The target was an HTH cro/C1-type domain-containing protein.

Target sequence: MSVLKNRLKEHRSARNLTQADLAVMAQVSRKTINTIENEVFIPSTLLALSLARVLDVKVEDLFYLEET

Starting nanobody, numbered sequentially along the chain: EVQLVESGGGLVQPGGSLRLSCAASGRTEGIYSAGWFRQAPGQEREFVALIIFIDDSTDYSDSAKGRFTISRDNAKNTVYLQMNSLKPEDTGVYFCAAARLGRYVRLYWGQGTQVTVSS

Modelled complex:
């Protein structure tokens, strides 16, 4: 069984961006950023790719699968 | 480049209202979202409101909900923050920010406008 994991907080923090800063850049609410980082919400493919573009990384740098 | 200039700050009594403006100039094509932030002395900058240009959807901090309204005028390249029912806790420097898609995404900041709520 796969679980979606992310490094969104790490990449966001490396650029000195708050969750609210990233929300403005990614065209989503702050809640959306927070719930993705805390693994409460699984982003759509579109949103995951948008976050990667905003942070100038590959989507695989942000999101990965973990087997349980 | 993009320049953002805030205006409309000032001194107001508790319960009063102010309307802040953020005018964008320079390479404004490609700006797709904006937000308002504030910073009180000795505090970190905090989020107030954001607006997404494609559908004008908005998000607010808990302290701003029900009192503040973010809006924009696309023709004027201007974003607004209508602040009603102002409280002393709303005192601070208000900054606008805008995200622009060029070769890559960049977040631009204004220099800020002072809002003081005091009797």

All structures and effects here were computed rather than measured, with each outcome resting on how a predicted interface was rated.

The first design changed the binder at two places, S33N in CDR1 and L101R in CDR3. S33 had rested against target V24 and hydrogen-bonded to its backbone, while L101 had leaned on target R53. The design ranked far worse than the starting nanobody, which remained the reference. No reliable binding position emerged, so the contacts could not show which change was responsible.

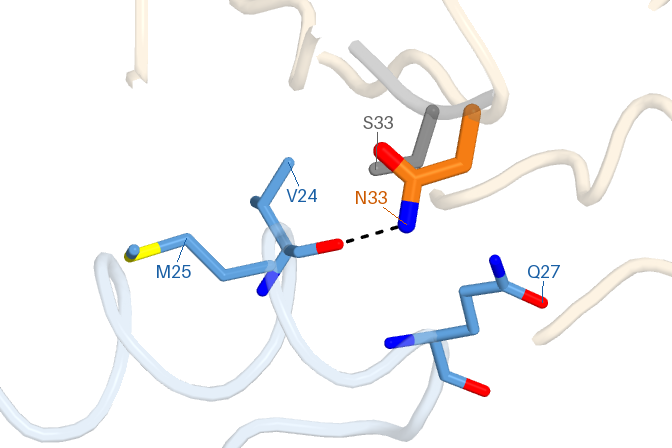
S33N near target V24, M25 and Q27, with the old side chain gray, the new one orange and target residues blue. Each close-up shows one of several predicted models, with close polar atoms joined by dashes; some don't hold up in repeat predictions, and the text doesn't count them.

S33N was then paired with F53W in CDR2. Unlike S33, with its hold on target V24, binder F53 had no consistent partner. The modelled interaction got weaker. N33 kept both the backbone hydrogen bond and the packing, and W53 stayed out of steady contact, leaving the decline unexplained.

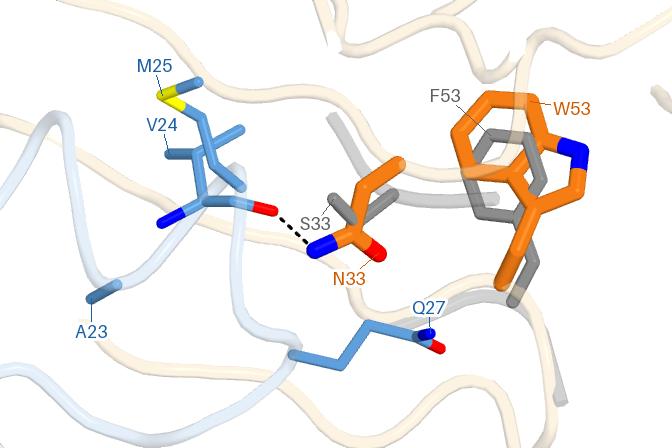
S33N and F53W, shown with target A23, V24, M25 and Q27.

Next came A99S and L107I in CDR3. Both original residues lay against the target's helical V24 and M25, and L107 also reached target D21. This pair was expected to hurt badly, and the binder could not be placed with confidence. A hydroxyl beside a nonpolar patch, or a side chain branching closer to the backbone, may have spoiled a close fit.

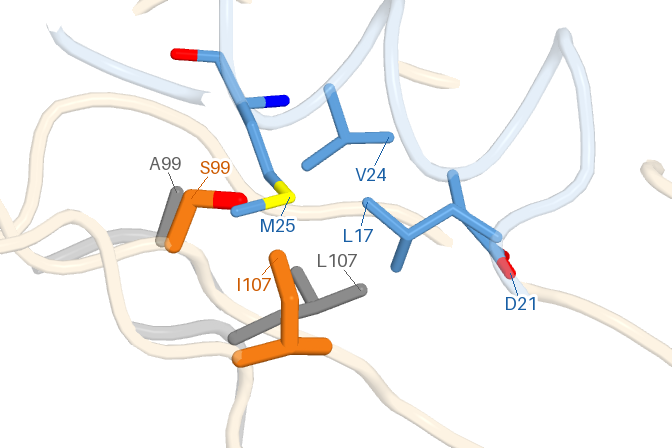
A99S and L107I overlaid on the reference pose, beside target D21, V24 and M25.

Y32I in CDR1 was combined with L101R. Y32 had touched target M25 and Q27 and hydrogen-bonded to the M25 backbone; L101 had touched target R53. The design ranked better and became the reference. I32 contacted only Q27, while R101 put a positive charge near the equally positive R53. Lost contacts and neighboring like charges would ordinarily be costs, so they did not account for the gain.

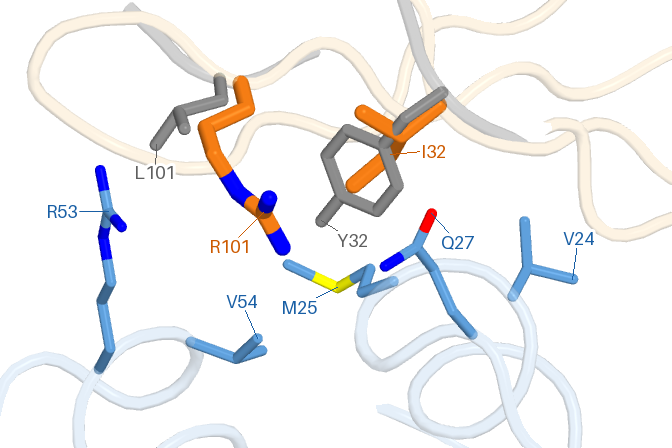
Y32I and L101R, with target M25, Q27 and R53.

On that background, L50I in CDR2 was tried with L107F. L50 had covered target A23 and V24, and L107 had covered target D21, V24 and M25. The ranking fell sharply, with no dependable arrangement of the complex. Both replacements were hydrophobic, which suggested a problem of shape or bulk around V24.

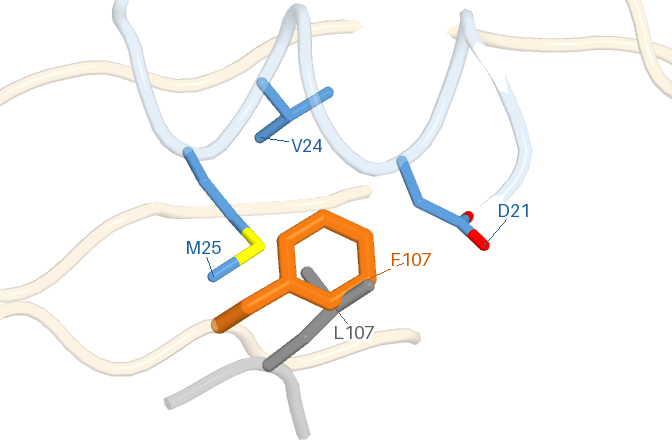
L107F beside target D21, V24 and M25.

I52L and V105L introduced two leucines. I52 in CDR2 had sat against the target loop at Q27 and V28, and V105 in CDR3 against target M25 and V54. A large loss of binding was predicted, and the binder's position became uncertain. Even conservative swaps move methyl groups, and either site might have accommodated that poorly.

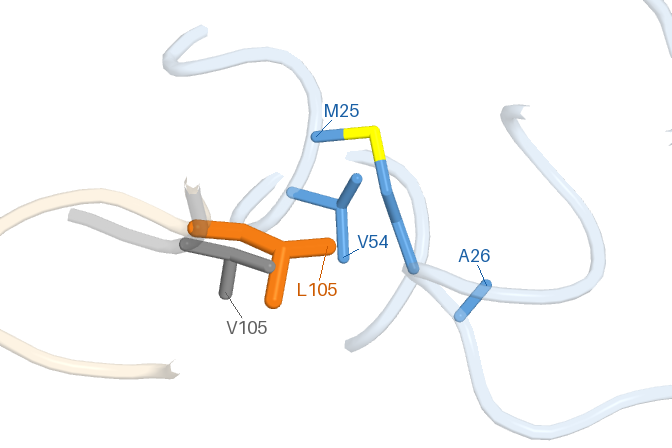
V105L superimposed on the reference pose, near target M25, A26 and V54.

Another design joined S33Y to L50I. Both old residues had met target V24, with S33 also bonding to its backbone and L50 extending to target A23. It ranked far worse and yielded no trustworthy complex. Tyrosine may have been too large for the serine's space, although L50I had already appeared in one poorly ranked design.

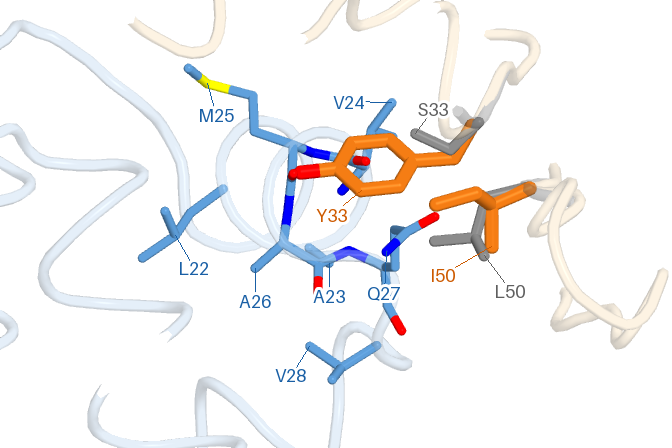
S33Y and L50I laid onto the reference pose, along target residues L22 to V28.

L50V and I52V shortened two CDR2 side chains that had rested on target A23 and V24 and on target Q27 and V28, respectively. The modelled interaction became much weaker, with no settled binding position. Trimming both together may have loosened the fit across the target's helix and adjoining loop.

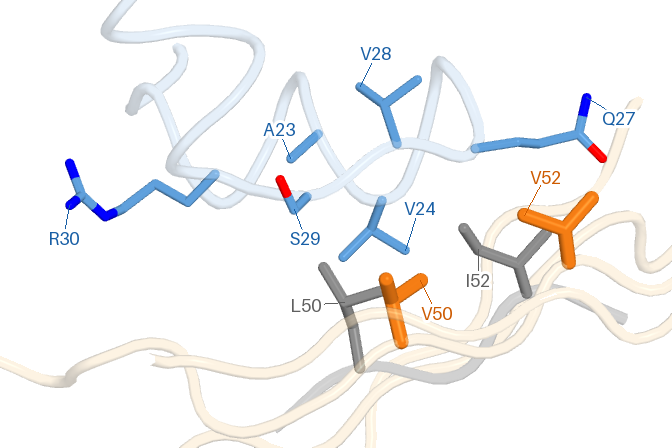
L50V and I52V, with target A23, V24, Q27 and V28.

In CDR3, G102I accompanied L107A. G102 had no regular target contact, whereas L107 spanned target D21, V24 and M25. These changes were expected to hurt greatly, and the predicted complex was too uncertain to read. Alanine probably gave up useful nonpolar surface, but replacing a flexible glycine could also have distorted the loop.

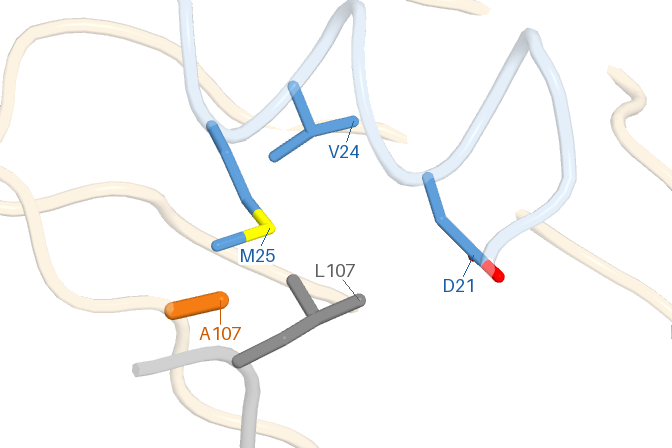
L107A beside target D21, V24 and M25.

I52L returned alongside D59K, also in CDR2. I52 had contacted target Q27 and V28; D59 had touched target S29 and hydrogen-bonded to the backbone of target R30. The result ranked far below the reference and lacked a reliable pose. Placing lysine near an arginine was a plausible cost, though I52L could have contributed.

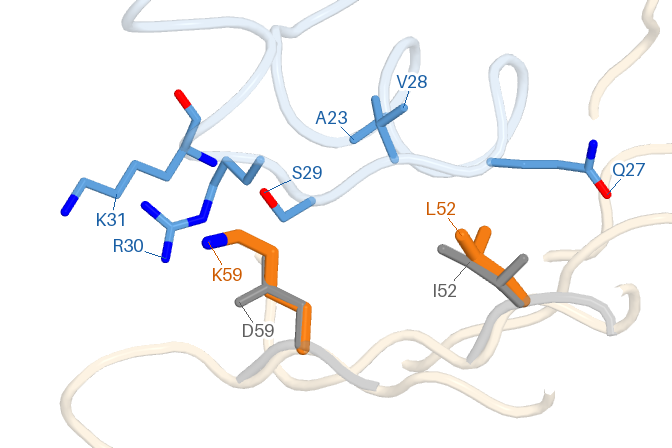
D59K and I52L overlaid on the reference pose, near target Q27, V28, S29 and R30.

S33F and I52S replaced the serine bonded to the target's V24 backbone and the isoleucine lying against target Q27 and V28. Predicted binding weakened severely, and no convincing placement was found. Phenylalanine's side chain could not supply serine's hydrogen bond and may have crowded the helix, but its effect was inseparable from that of I52S.

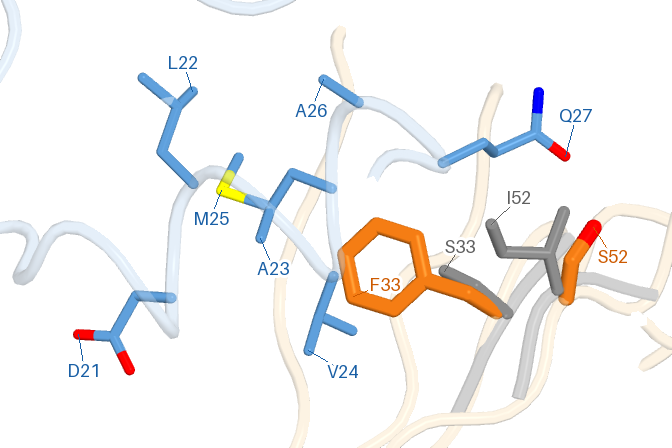
S33F and I52S laid onto the reference pose, along target residues D21 to Q27.

L50Q was tested with V105Y, altering the leucine on target A23 and V24 and the valine on target M25 and V54. The ranking was essentially unchanged, so the reference stayed. Q50 hydrogen-bonded to the backbone of target V28, Y105 lay against target R53 and V54, and binder D59 lost its contact with target S29. New interactions may have roughly repaid those given up.

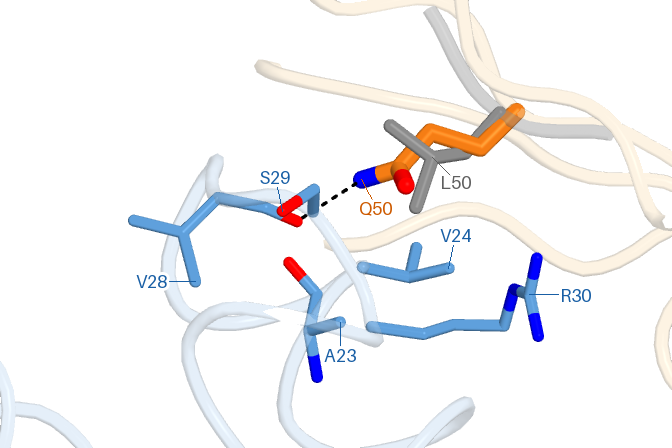
L50Q among target A23, V24, V28, S29 and R30.

The following design carried I54N in CDR2 and Y104K in CDR3. Binder I54 had no stable contact, while Y104 rested against D56 in a target loop. The modelled interaction got stronger, and both changes entered the reference. K104 kept the contact with D56 and added a salt bridge, whereas N54 only grazed target Q27. Charge pairing was the likelier explanation, although neither change was tested alone.

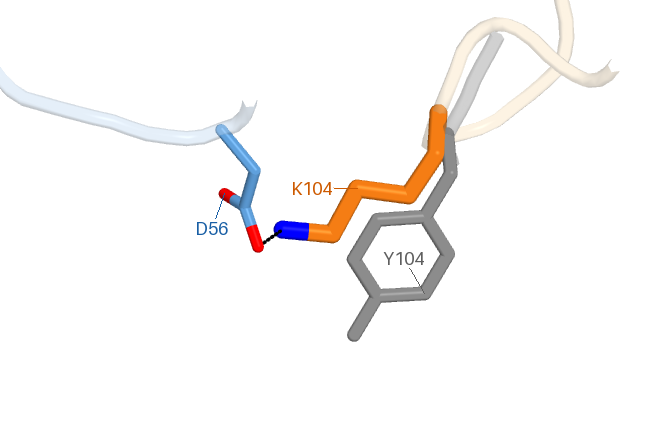
Y104K next to target D56.

I52A was then combined with R101N. In the current reference, I52 touched target Q27 and V28, and R101 hydrogen-bonded to Q27. This pair was expected to help and was carried forward. A52 retained only the Q27 contact, but binder N54 now lay against Q27 and hydrogen-bonded to it. N101 and the backbone of binder G102 both formed hydrogen bonds to target R53. The smaller residues may have let both binder loops settle closer to polar partners.

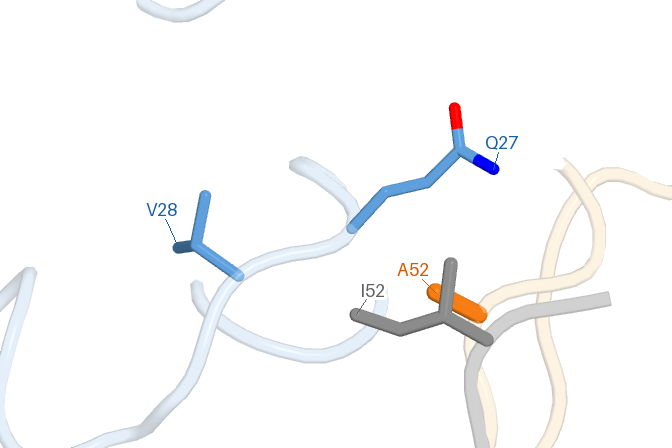
I52A beside target Q27 and V28.

A52V and G102V enlarged the alanine touching target Q27 and the glycine whose backbone bonded to target R53. The design ranked worse. Both valines preserved those interactions, and the backbone of binder R103 gained a bond to R53, but binder N54 lost its hydrogen bond and packing with Q27. Extra bulk at position 52 may have displaced it.

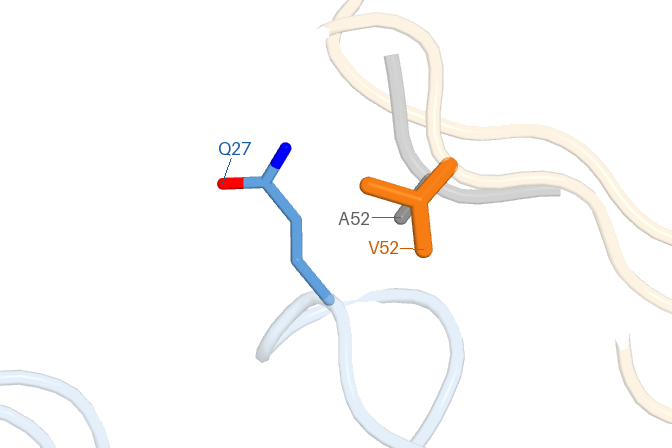
A52V beside target Q27.

F53I came with G102R. Binder F53 had only brushed target Q27, while the G102 backbone hydrogen-bonded to target R53. Here the modelled interaction got far weaker. I53 remained marginal, R102 lost the backbone bond and scarcely reached R53, and binder N54 no longer rested on Q27. A large, positive replacement for glycine may have disturbed the loop facing the target's arginine.

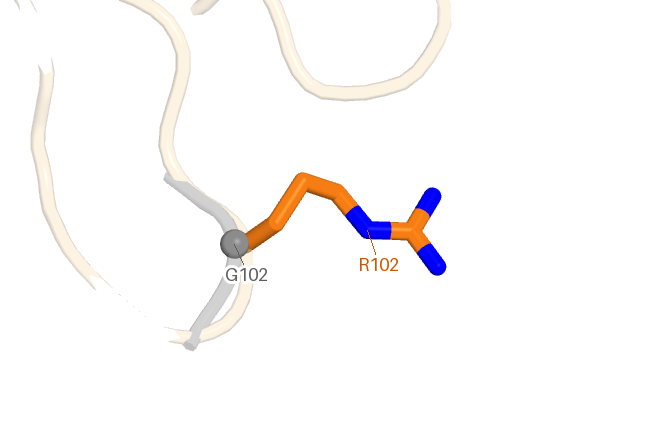
G102R, with no target residue near enough to be drawn.

D59W was paired with N101S. By now D59 formed a salt bridge with target R30, besides bonding to its backbone and touching target S29; N101 hydrogen-bonded to target R53. The design ranked far worse. The binder shifted, neither new residue held a steady contact, and binder F47 and N54 lost their packing on target R30 and Q27, respectively. Exchanging a small acid for a bulky ring probably removed an anchor.

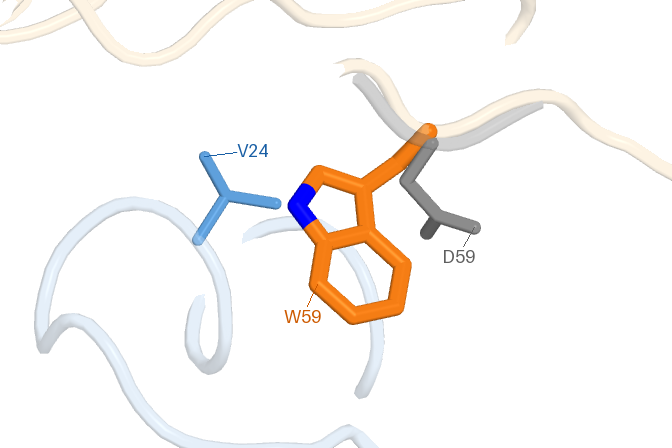
D59W with target V24, the earlier binder laid onto the new pose.

D59N and G102A altered the aspartate engaging target S29 and R30 and the glycine bonded to target R53. They were expected to hurt substantially. A102 kept its backbone bond, and N59 still touched S29, but both the salt bridge and the hydrogen bond to R30 disappeared, as did binder F47's contact there. Because asparagine is close to aspartate in size, the missing charge was the main suspect.

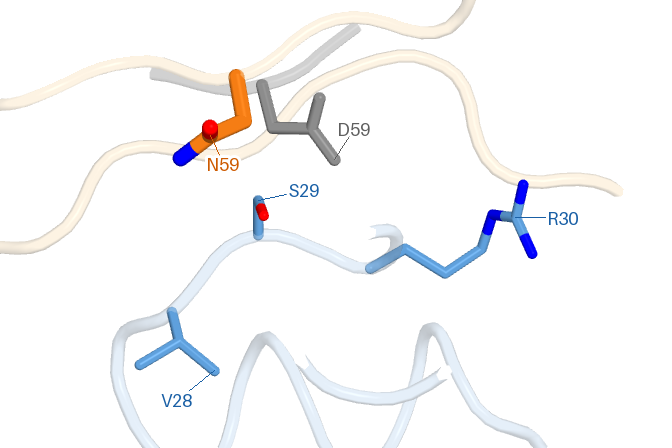
D59N near target V28, S29 and R30.

D59N was also tried with N101S, changing the partners of target S29 and R30 and of target R53. This too ranked far below the reference. S101 maintained a hydrogen bond to R53, but N59 held only S29, and binder F47 and N54 lost their packing on target R30 and Q27. The recurring losses at R30 pointed toward D59, though it was never changed alone.

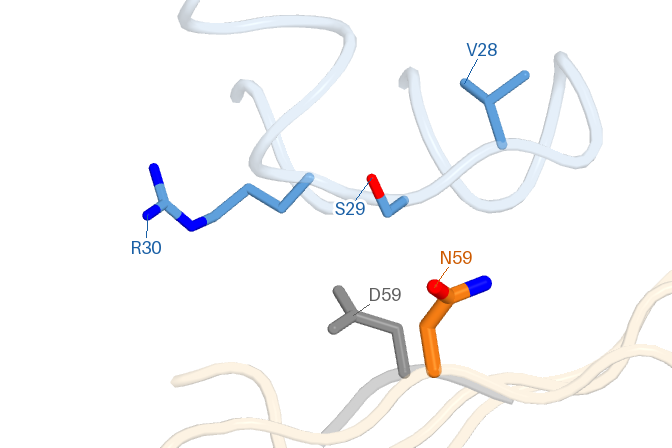
D59N, shown with target V28, S29 and R30.

The best design overall was the reference established by I52A and R101N. It differed from the start by Y32I, I52A, I54N, L101N and Y104K, ranked far better than the starting nanobody, and had a confidently predicted interface.

Final sequence: EVQLVESGGGLVQPGGSLRLSCAASGRTEGIISAGWFRQAPGQEREFVALIAFNDDSTDYSDSAKGRFTISRDNAKNTVYLQMNSLKPEDTGVYFCAAARNGRKVRLYWGQGTQVTVSS

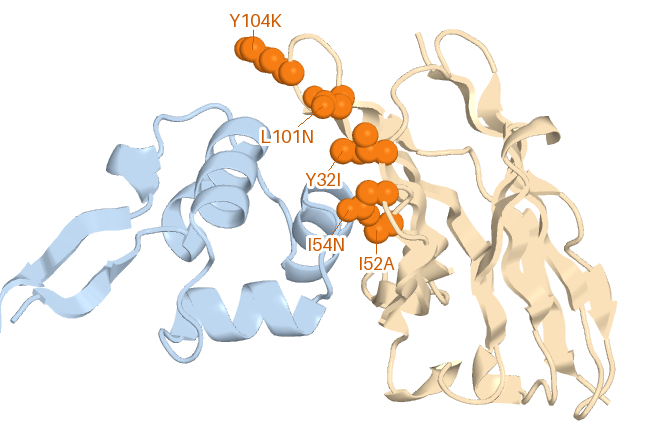
The whole final complex, with the target pale blue, the binder pale orange and side chains that differ from the start as orange spheres.

For this target, the predictions favored a closely fitted, mostly nonpolar cover over its helical A20, A23, V24 and M25. Binder framework residues F37 and F47 supplied it together with L50, A99, V105 and L107, while the small S33 bonded to the target's V24 backbone. Designs that enlarged S33, replaced L107, or put isoleucine or valine at position 50 all ranked lower, although Q50 with Y105 was tolerated.

Around that center, the predictions favored matched polar partners: an acidic binder D59 for target R30, a basic K104 for target D56, N54 for target Q27, and N101 with the G102 backbone for target R53. Binder I32 and a small A52 completed the packing around Q27. They argued against neutralizing or reversing the charge at binder position 59 and against replacing glycine at 102. Since every design changed two residues, these preferences remain inferences from pairs, firmest where different pairings told the same story.